# Mutating a minibinder against a family 19 glycoside hydrolase

The target is a bacterial glycoside hydrolase family 19 protein: MFGRFAIAESTLRVVHFIAQMMHESGALTREYENLNYSAQRLAQVWPCRFAPHGPLDPEAYANNPRKLANEVYGGRMGNTAPDDGYDYRGRGLLQLTGKGNYAAATCRVRCSLPGAPDFVREPDAVLAPAWCLAVAAAEWASRGCNELADANDLERITRRVNGGTTGLPERREWLRKTRLAWP

The starting binder has 71 residues: MSKEEKIELKRFQILAKSALDFVKDDSSPDEIEENIKKILRLIRLFLKAFGFPEEIVEEILKVIKEILKKY

Predicted structure:
Amino acid sequence: MFGRFAIAESTLRVVHFIAQMMHESGALTREYENLNYSAQRLAQVWPCRFAPHGPLDPEAYANNPRKLANEVYGGRMGNTAPDDGYDYRGRGLLQLTGKGNYAAATCRVRCSLPGAPDFVREPDAVLAPAWCLAVAAAEWASRGCNELADANDLERITRRVNGGTTGLPERREWLRKTRLAWP
Amino acid sequence: MSKEEKIELKRFQILAKSALDFVKDDSSPDEIEENIKKILRLIRLFLKAFGFPEEIVEEILKVIKEILKKY
Repeated sequence: MFGRFAIAESTLRVVHFIAQMMHESGALTREYENLNYSAQRLAQVWPCRFAPHGPLDPEAYANNPRKLANEVYGGRMGNTAPDDGYDYRGRGLLQLTGKGNYAAATCRVRCSLPGAPDFVREPDAVLAPAWCLAVAAAEWASRGCNELADANDLERITRRVNGGTTGLPERREWLRKTRLAWP
Repeated sequence: MSKEEKIELKRFQILAKSALDFVKDDSSPDEIEENIKKILRLIRLFLKAFGFPEEIVEEILKVIKEILKKY
């Protein structure tokens, strides 16, 4: 399976892939992203959306994962229906997010595993033992991360996986730990 | 255990310990047992994805499980 996505072609690709996955999955223990935020935390994370610097009342979204997901993901990444933000929230080893990305993952995984279900119809299936690693590997490869791993460019990989450099110190520590296992 | 199996055991032992260390600070004793199961499940998938035979995968997992329970 990793051969189809060219990850196993070098130790450097393997250690970079694992490092991102360890961060994104909370060391292999997180299935869904955490969207249960306090009002104070919402204003810190999305200052342009929530008071005092944004128009939305953070108390209306606090401790409400469904409402928050639909607010922050709705109308983006192919999330066109009212509940799509929540239905296609981050899941799995690389936290696949967005209806469009779930559709693309279906196509990519079926290229190597034709029996895979339609992840748009069954989004929780990306968490299943049969599919979860293939989903992560396909996402990684589709974002061009193998070439960035060959350049040992952790920061650019982080931007491709996360959309920014959030958690870069922890991802760097995971890379160091993983390289102890694959020297 | 073969030389190849010992290499893979060392690789995944390091990874498994690192993963358990990462989650221990946020875990109750009951959650630690569940987190060990999750870690072992994913290590099985990694070993299979690298193409190791089922027999080798299960031998490695057996040893790692005992190590994590003591850790």

The site is largely hydrophobic. Binder helix 1 runs along target W174, A181 and W182, while helix 2 covers target F2, L93, P129 and L133. Both helices meet the target loop around A27, L28 and T29.

None of these binders has been made or assayed, so all structures and outcomes are computed. Each mutant is built on and compared with the baseline, the best design so far.

## A19M/L45Y/F46N

Predicted binding is far weaker, and the mutant cannot be placed reliably. In the baseline, binder A19 touches target A27, binder L45 meets target P129, and binder F46 nestles among target F2, I18, M21 and L133. A polar asparagine in that greasy pocket is a likely problem, though the other two mutations add bulk and could contribute.

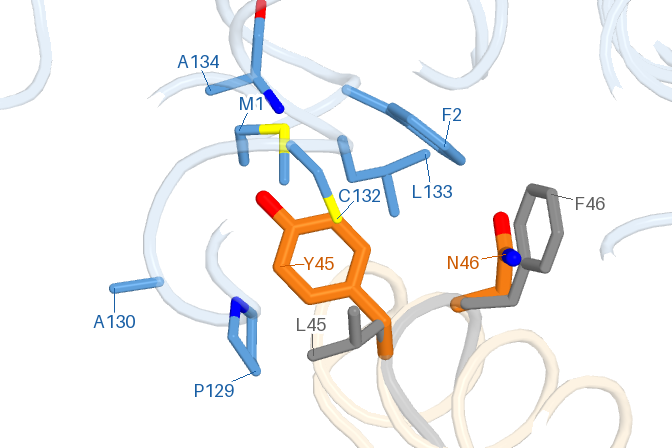
F46N and L45Y overlaid on the baseline pose near target F2, P129 and L133, with old side chains gray, new ones orange and target residues blue. Throughout, dashed lines are the polar contacts of just the one model drawn; only those that persist from model to model count as bonds in the text.

## I39R

This mutation is predicted to be severely damaging, leaving no dependable binding pose. Binder I39 only grazes target A27 and L28, but a long, charged side chain may be hard to accommodate beside these nonpolar residues.

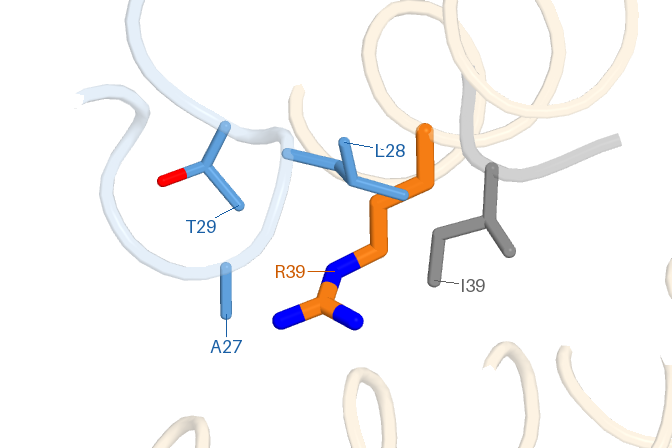
I39R beside target A27, L28 and T29.

## L42Y

The modelled interface improves greatly, and this mutant becomes the baseline. Like the leucine, binder Y42 lies against target L28 and L93, and its broader ring probably fills the space better. Nearby, binder R41 gains a salt bridge to target E31 and binder F46 reaches target L28. Binder V23, F46 and F50 give up contact with target T29, F2 and V14, respectively.

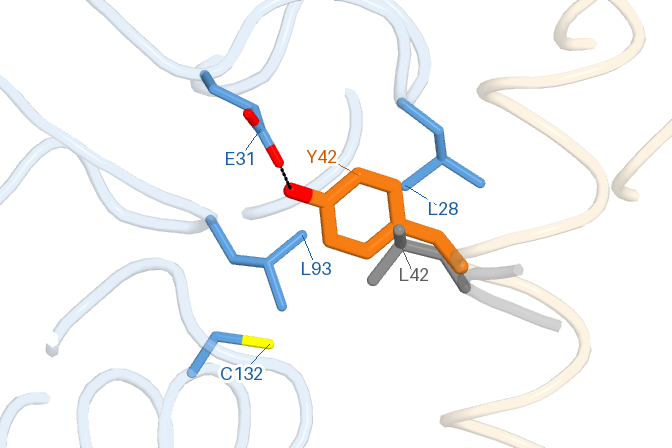
L42Y with target L28, E31, L93 and C132.

## S18L/K38Y/L45Q

The mutant scores far below the baseline. Binder S18 rested on target W174, whereas leucine only skims that area. Binder Y38 touches target T29 and E31 but lacks the lysine's hydrogen bond to the T29 backbone. Binder Q45 stays on target P129, reaches C132 and hydrogen-bonds to the L127 backbone. Helix 1 also trades some contacts for new ones with target P183, so the cost is hard to assign.

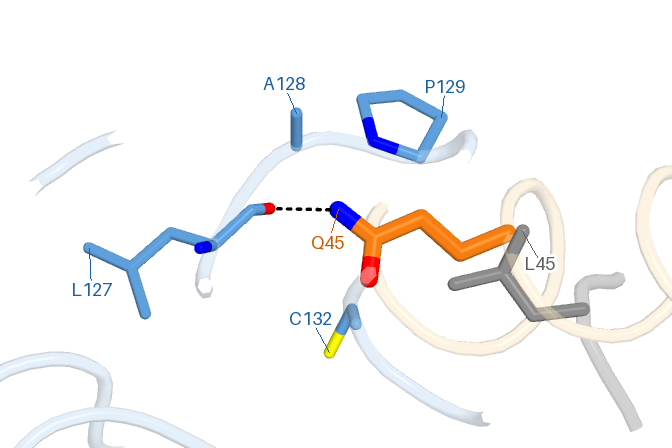
L45Q near target L127, P129 and C132.

## L45Q

Alone, this mutation is predicted to be deleterious, though less so than the triple. Binder Q45 still meets target P129, now without the hydrogen bond to target L127, and binder F46 exchanges target L28 for F2. A proline ring probably suits leucine better than a polar amide.

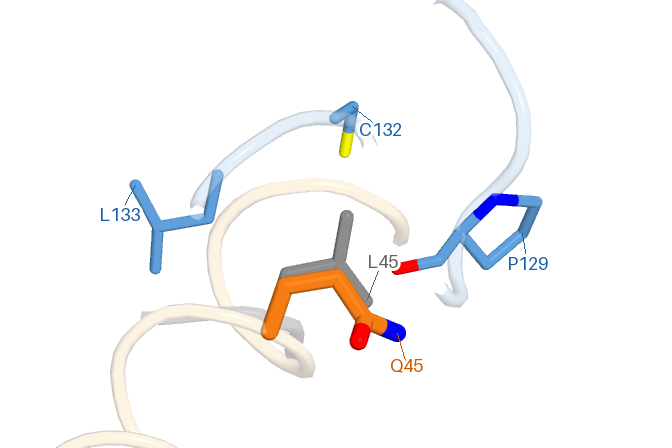
L45Q with target P129, C132 and L133.

## I39F

Predicted binding is weaker. In the current baseline, binder I39 sits against target L28 and T29, while phenylalanine meets A27 and L28. Binder L45 gains target L133, but binder A19, F22 and F50 lose target A27, E170 and W182, respectively. Together with I39R, this suggests that position 39 has little room for a larger side chain.

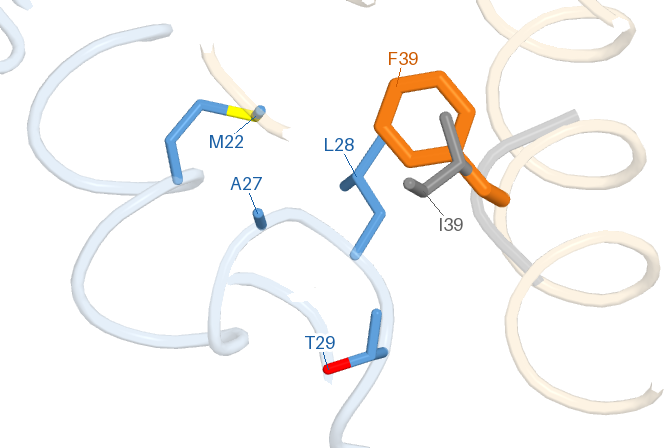
I39F among target M22, A27, L28 and T29.

## E8Q/I14Y/Y42W

The modelled interface deteriorates sharply. Binder W42 keeps target L28 and L93, adds C132 and hydrogen-bonds to the L28 backbone. Binder Y14 retains target A181 and adds K177, while binder Q8 brushes target W182. These gains do not explain the result, and they show why extra contacts alone are a poor guide.

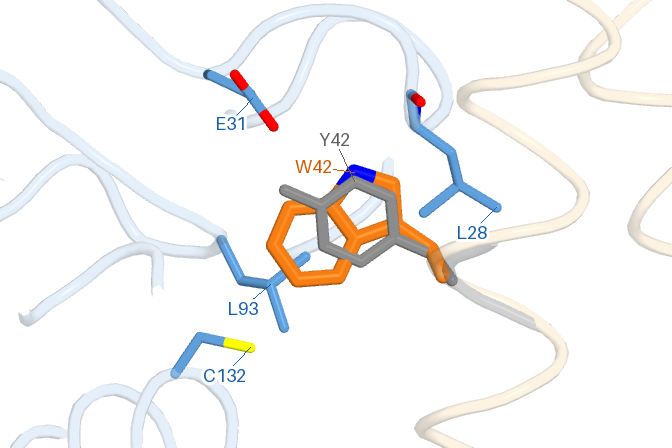
Y42W with target L28, E31, L93 and C132.

## R41M

The change is predicted to be neutral, so the baseline keeps R41. Methionine gives up the salt bridge to target E31 and leans on target P129, while binder A49 picks up target M1. Either the ion pair contributes little or the new nonpolar contacts compensate.

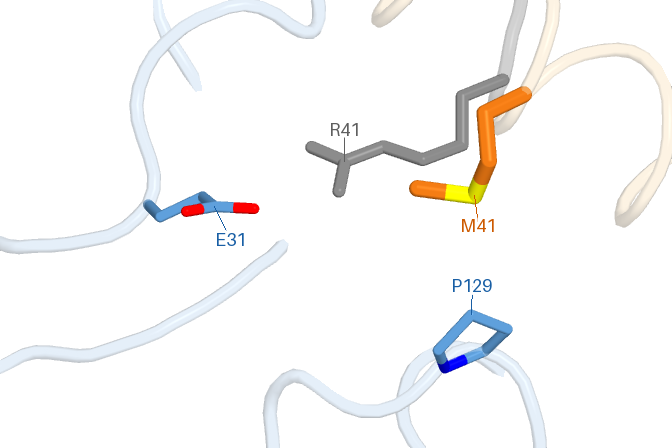
R41M with target E31 and P129.

## R11V/I14Q/F22H

This combination scores well below the baseline, a large drop. All three positions keep their partners: binder 11 has target A181 and W182, binder 14 has target A181, and binder 22 has target A27, E170 and W174. The contacts therefore offer no explanation. Chemically, valine is much shorter than arginine, and the other replacements bring polar groups to mostly nonpolar surfaces.

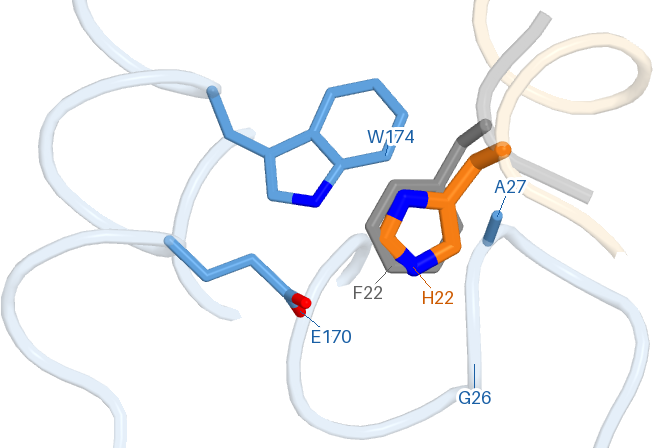
F22H near target G26, A27, E170 and W174.

## R11I

Predicted binding is much weaker, with no trustworthy placement of the binder. Binder R11 normally lies along target A181 and W182. Arginine's long, flexible stem can cover such a surface while its charge stays near water. A short, beta-branched residue probably cannot match that reach, which would also fit the mutant containing R11V.

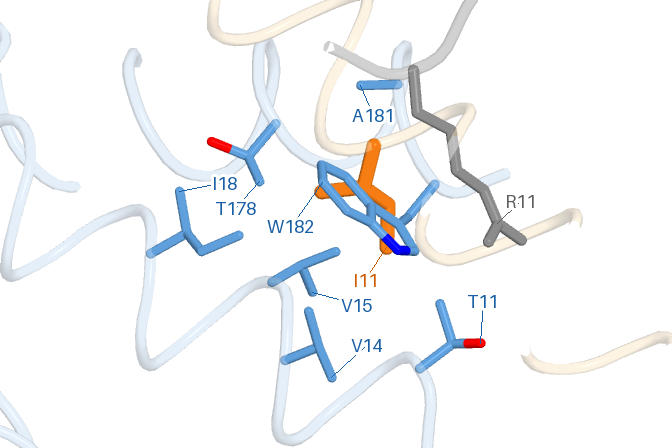
R11I overlaid on the baseline pose near target V14, I18, A181 and W182.

## I14L/Y42L/A49N

These mutations are predicted to be highly damaging, and the binding pose becomes uncertain. Y42L undoes the earlier gain at target L28 and L93. I14L reshapes the side chain on target A181, and A49N puts a polar group by target F2. The starting design had a defined pose with L42, so the reversion is probably only part of the story.

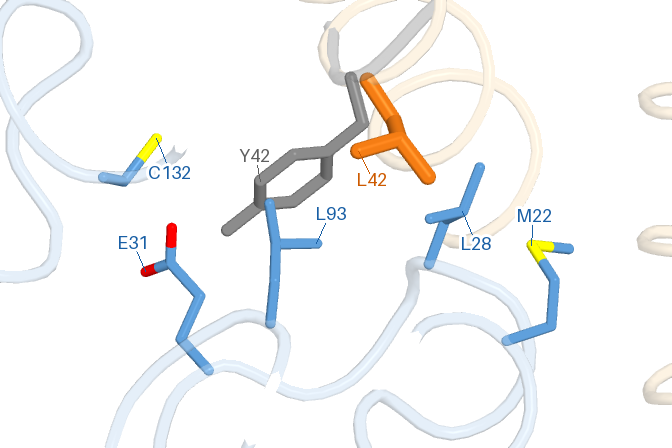
Y42L overlaid on the baseline pose near target L28, E31 and L93.

## E8Y/K10R/L15V

This set is predicted to be beneficial, and all three mutations enter the baseline. Binder V15 keeps target M22 but loses the leucine's contact with target I18. Binder Y8 just reaches target W182, and position 10 has no lasting target contact before or after. Binder F50 regains target V14 as binder S18 leaves target W174. A smaller residue at 15 might let the helices settle differently, but no mutant separates the three changes.

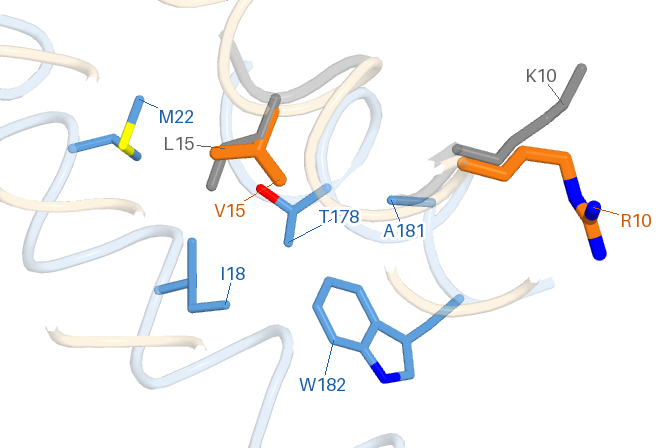
L15V and K10R, with target I18, M22, A181 and W182.

## F22L

The modelled interface deteriorates. Binder L22 keeps target A27 and W174 but no longer reaches E170, and renewed contact between binder S18 and target W174 does not make up for it. Phenylalanine's broad, nonpolar ring seems to span this patch better.

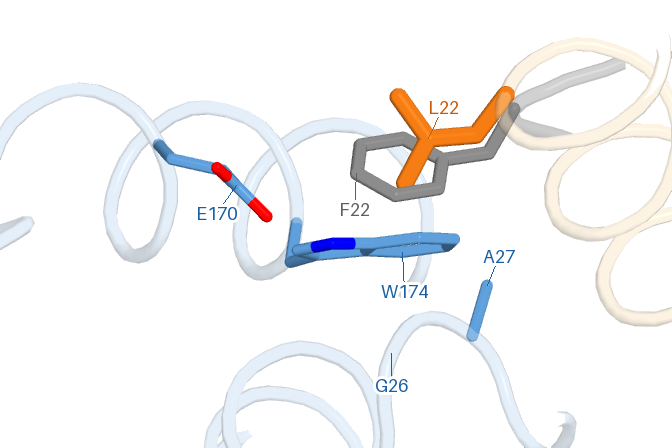
F22L with target G26, A27, E170 and W174.

## N35H

Histidine is predicted to be tolerated, with no clear gain, so N35 stays. Binder H35 keeps target T29 and adds a hydrogen bond to the A27 backbone. Meanwhile binder V15 loses target M22 and binder I39 loses target L28, which may cancel the benefit.

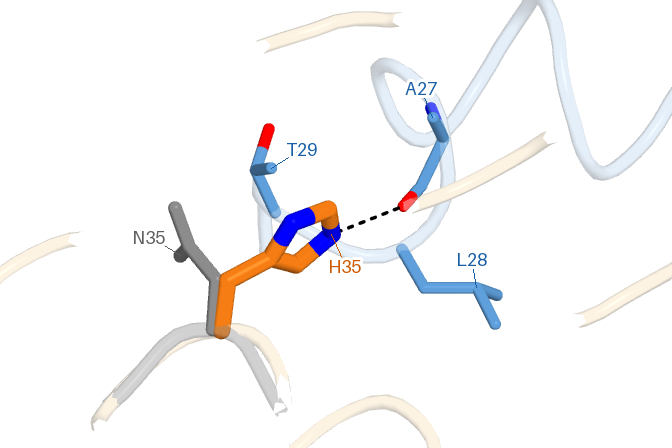
N35H beside target A27, L28 and T29.

## N35M/I39L/A49Y

The mutant scores far below the baseline. Binder M35 adds target A27 to its T29 contact, but binder L39 lets go of target T29 and hardly reaches L28. Binder Y49 meets target M1 and F2, as alanine did. Binder V15, A19 and K38 also lose side-chain contact with target M22, A27 and T29, respectively. The fit around the loop appears looser, though no single mutation can be blamed.

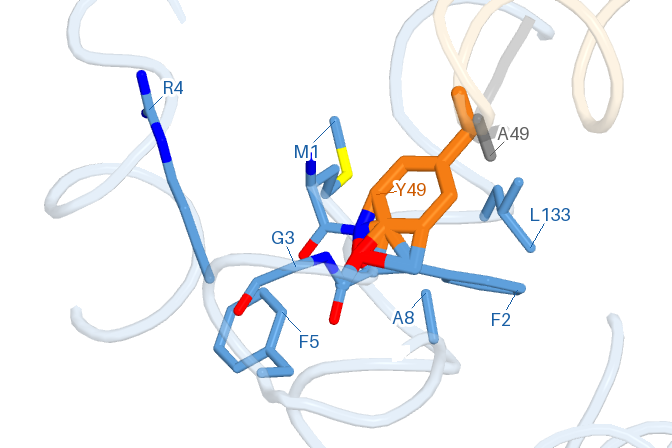
A49Y near target M1, F2 and L133.

## A19I/N35D/F50M

Predicted binding is far weaker. Binder I19 extends from target A27 to M22, L28 and W174, but binder D35 and K38 both leave target T29, breaking the lysine's hydrogen bond. Binder M50 keeps target F2 and loses V14 and W182. Crowding at the loop and a less well filled aromatic pocket are both plausible causes.

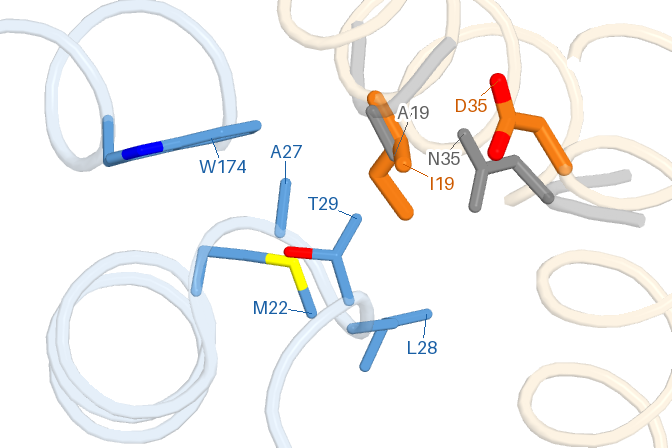
A19I and N35D near target M22, A27, L28, T29 and W174.

## F12M

The swap is predicted to be neutral and is not carried forward. Binder M12 rests on target W182 just as phenylalanine does, suggesting that this contact needs no aromatic ring.

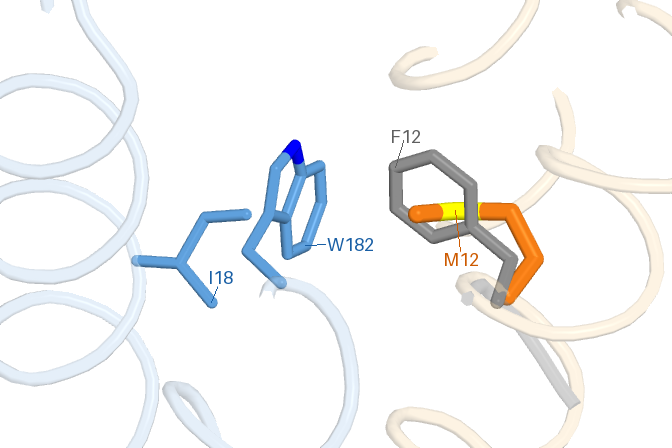
F12M with target I18 and W182.

## What the predictions favor

The best design carries E8Y/K10R/L15V/L42Y and scores far above the start, with a confidently modelled interface: MSKEEKIYLRRFQIVAKSALDFVKDDSSPDEIEENIKKILRYIRLFLKAFGFPEEIVEEILKVIKEILKKY

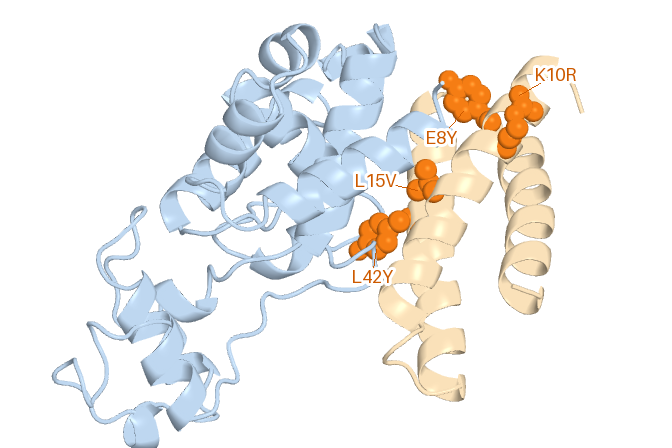
The final complex, with the target pale blue, the binder pale orange and the mutated side chains as orange spheres.

On binder helix 2, the predictions favor tyrosine at 42, the clearest single gain. In the final model it covers target L28 and L93 and hydrogen-bonds to E31. They also favor isoleucine at 39 against target L28 and T29, and leucine at 45 on target P129. Binder F46 and F50 fill the hydrophobic region around target M21, L133, F2, V14 and W182, and binder K38 holds the target T29 backbone. These three, like the small A19 and A49, were changed only in combinations, so the case for keeping them is less direct.

On helix 1, the predictions favor the long R11, which in the final model lies on target A181 and W182 and hydrogen-bonds to the A181 backbone. They also favor phenylalanine at 22 across target A27, E170 and W174. Y8, R10 and V15 are supported only as a group. Positions 12 and 41 accept methionine, and 35 accepts histidine.

The modelled results argue against short, branched residues at binder 11, extra bulk or charge at 39, leucine at 22 and a polar amide at 45. Be wary, too, of any new contact that comes at the cost of the fit along the target's A27–T29 loop.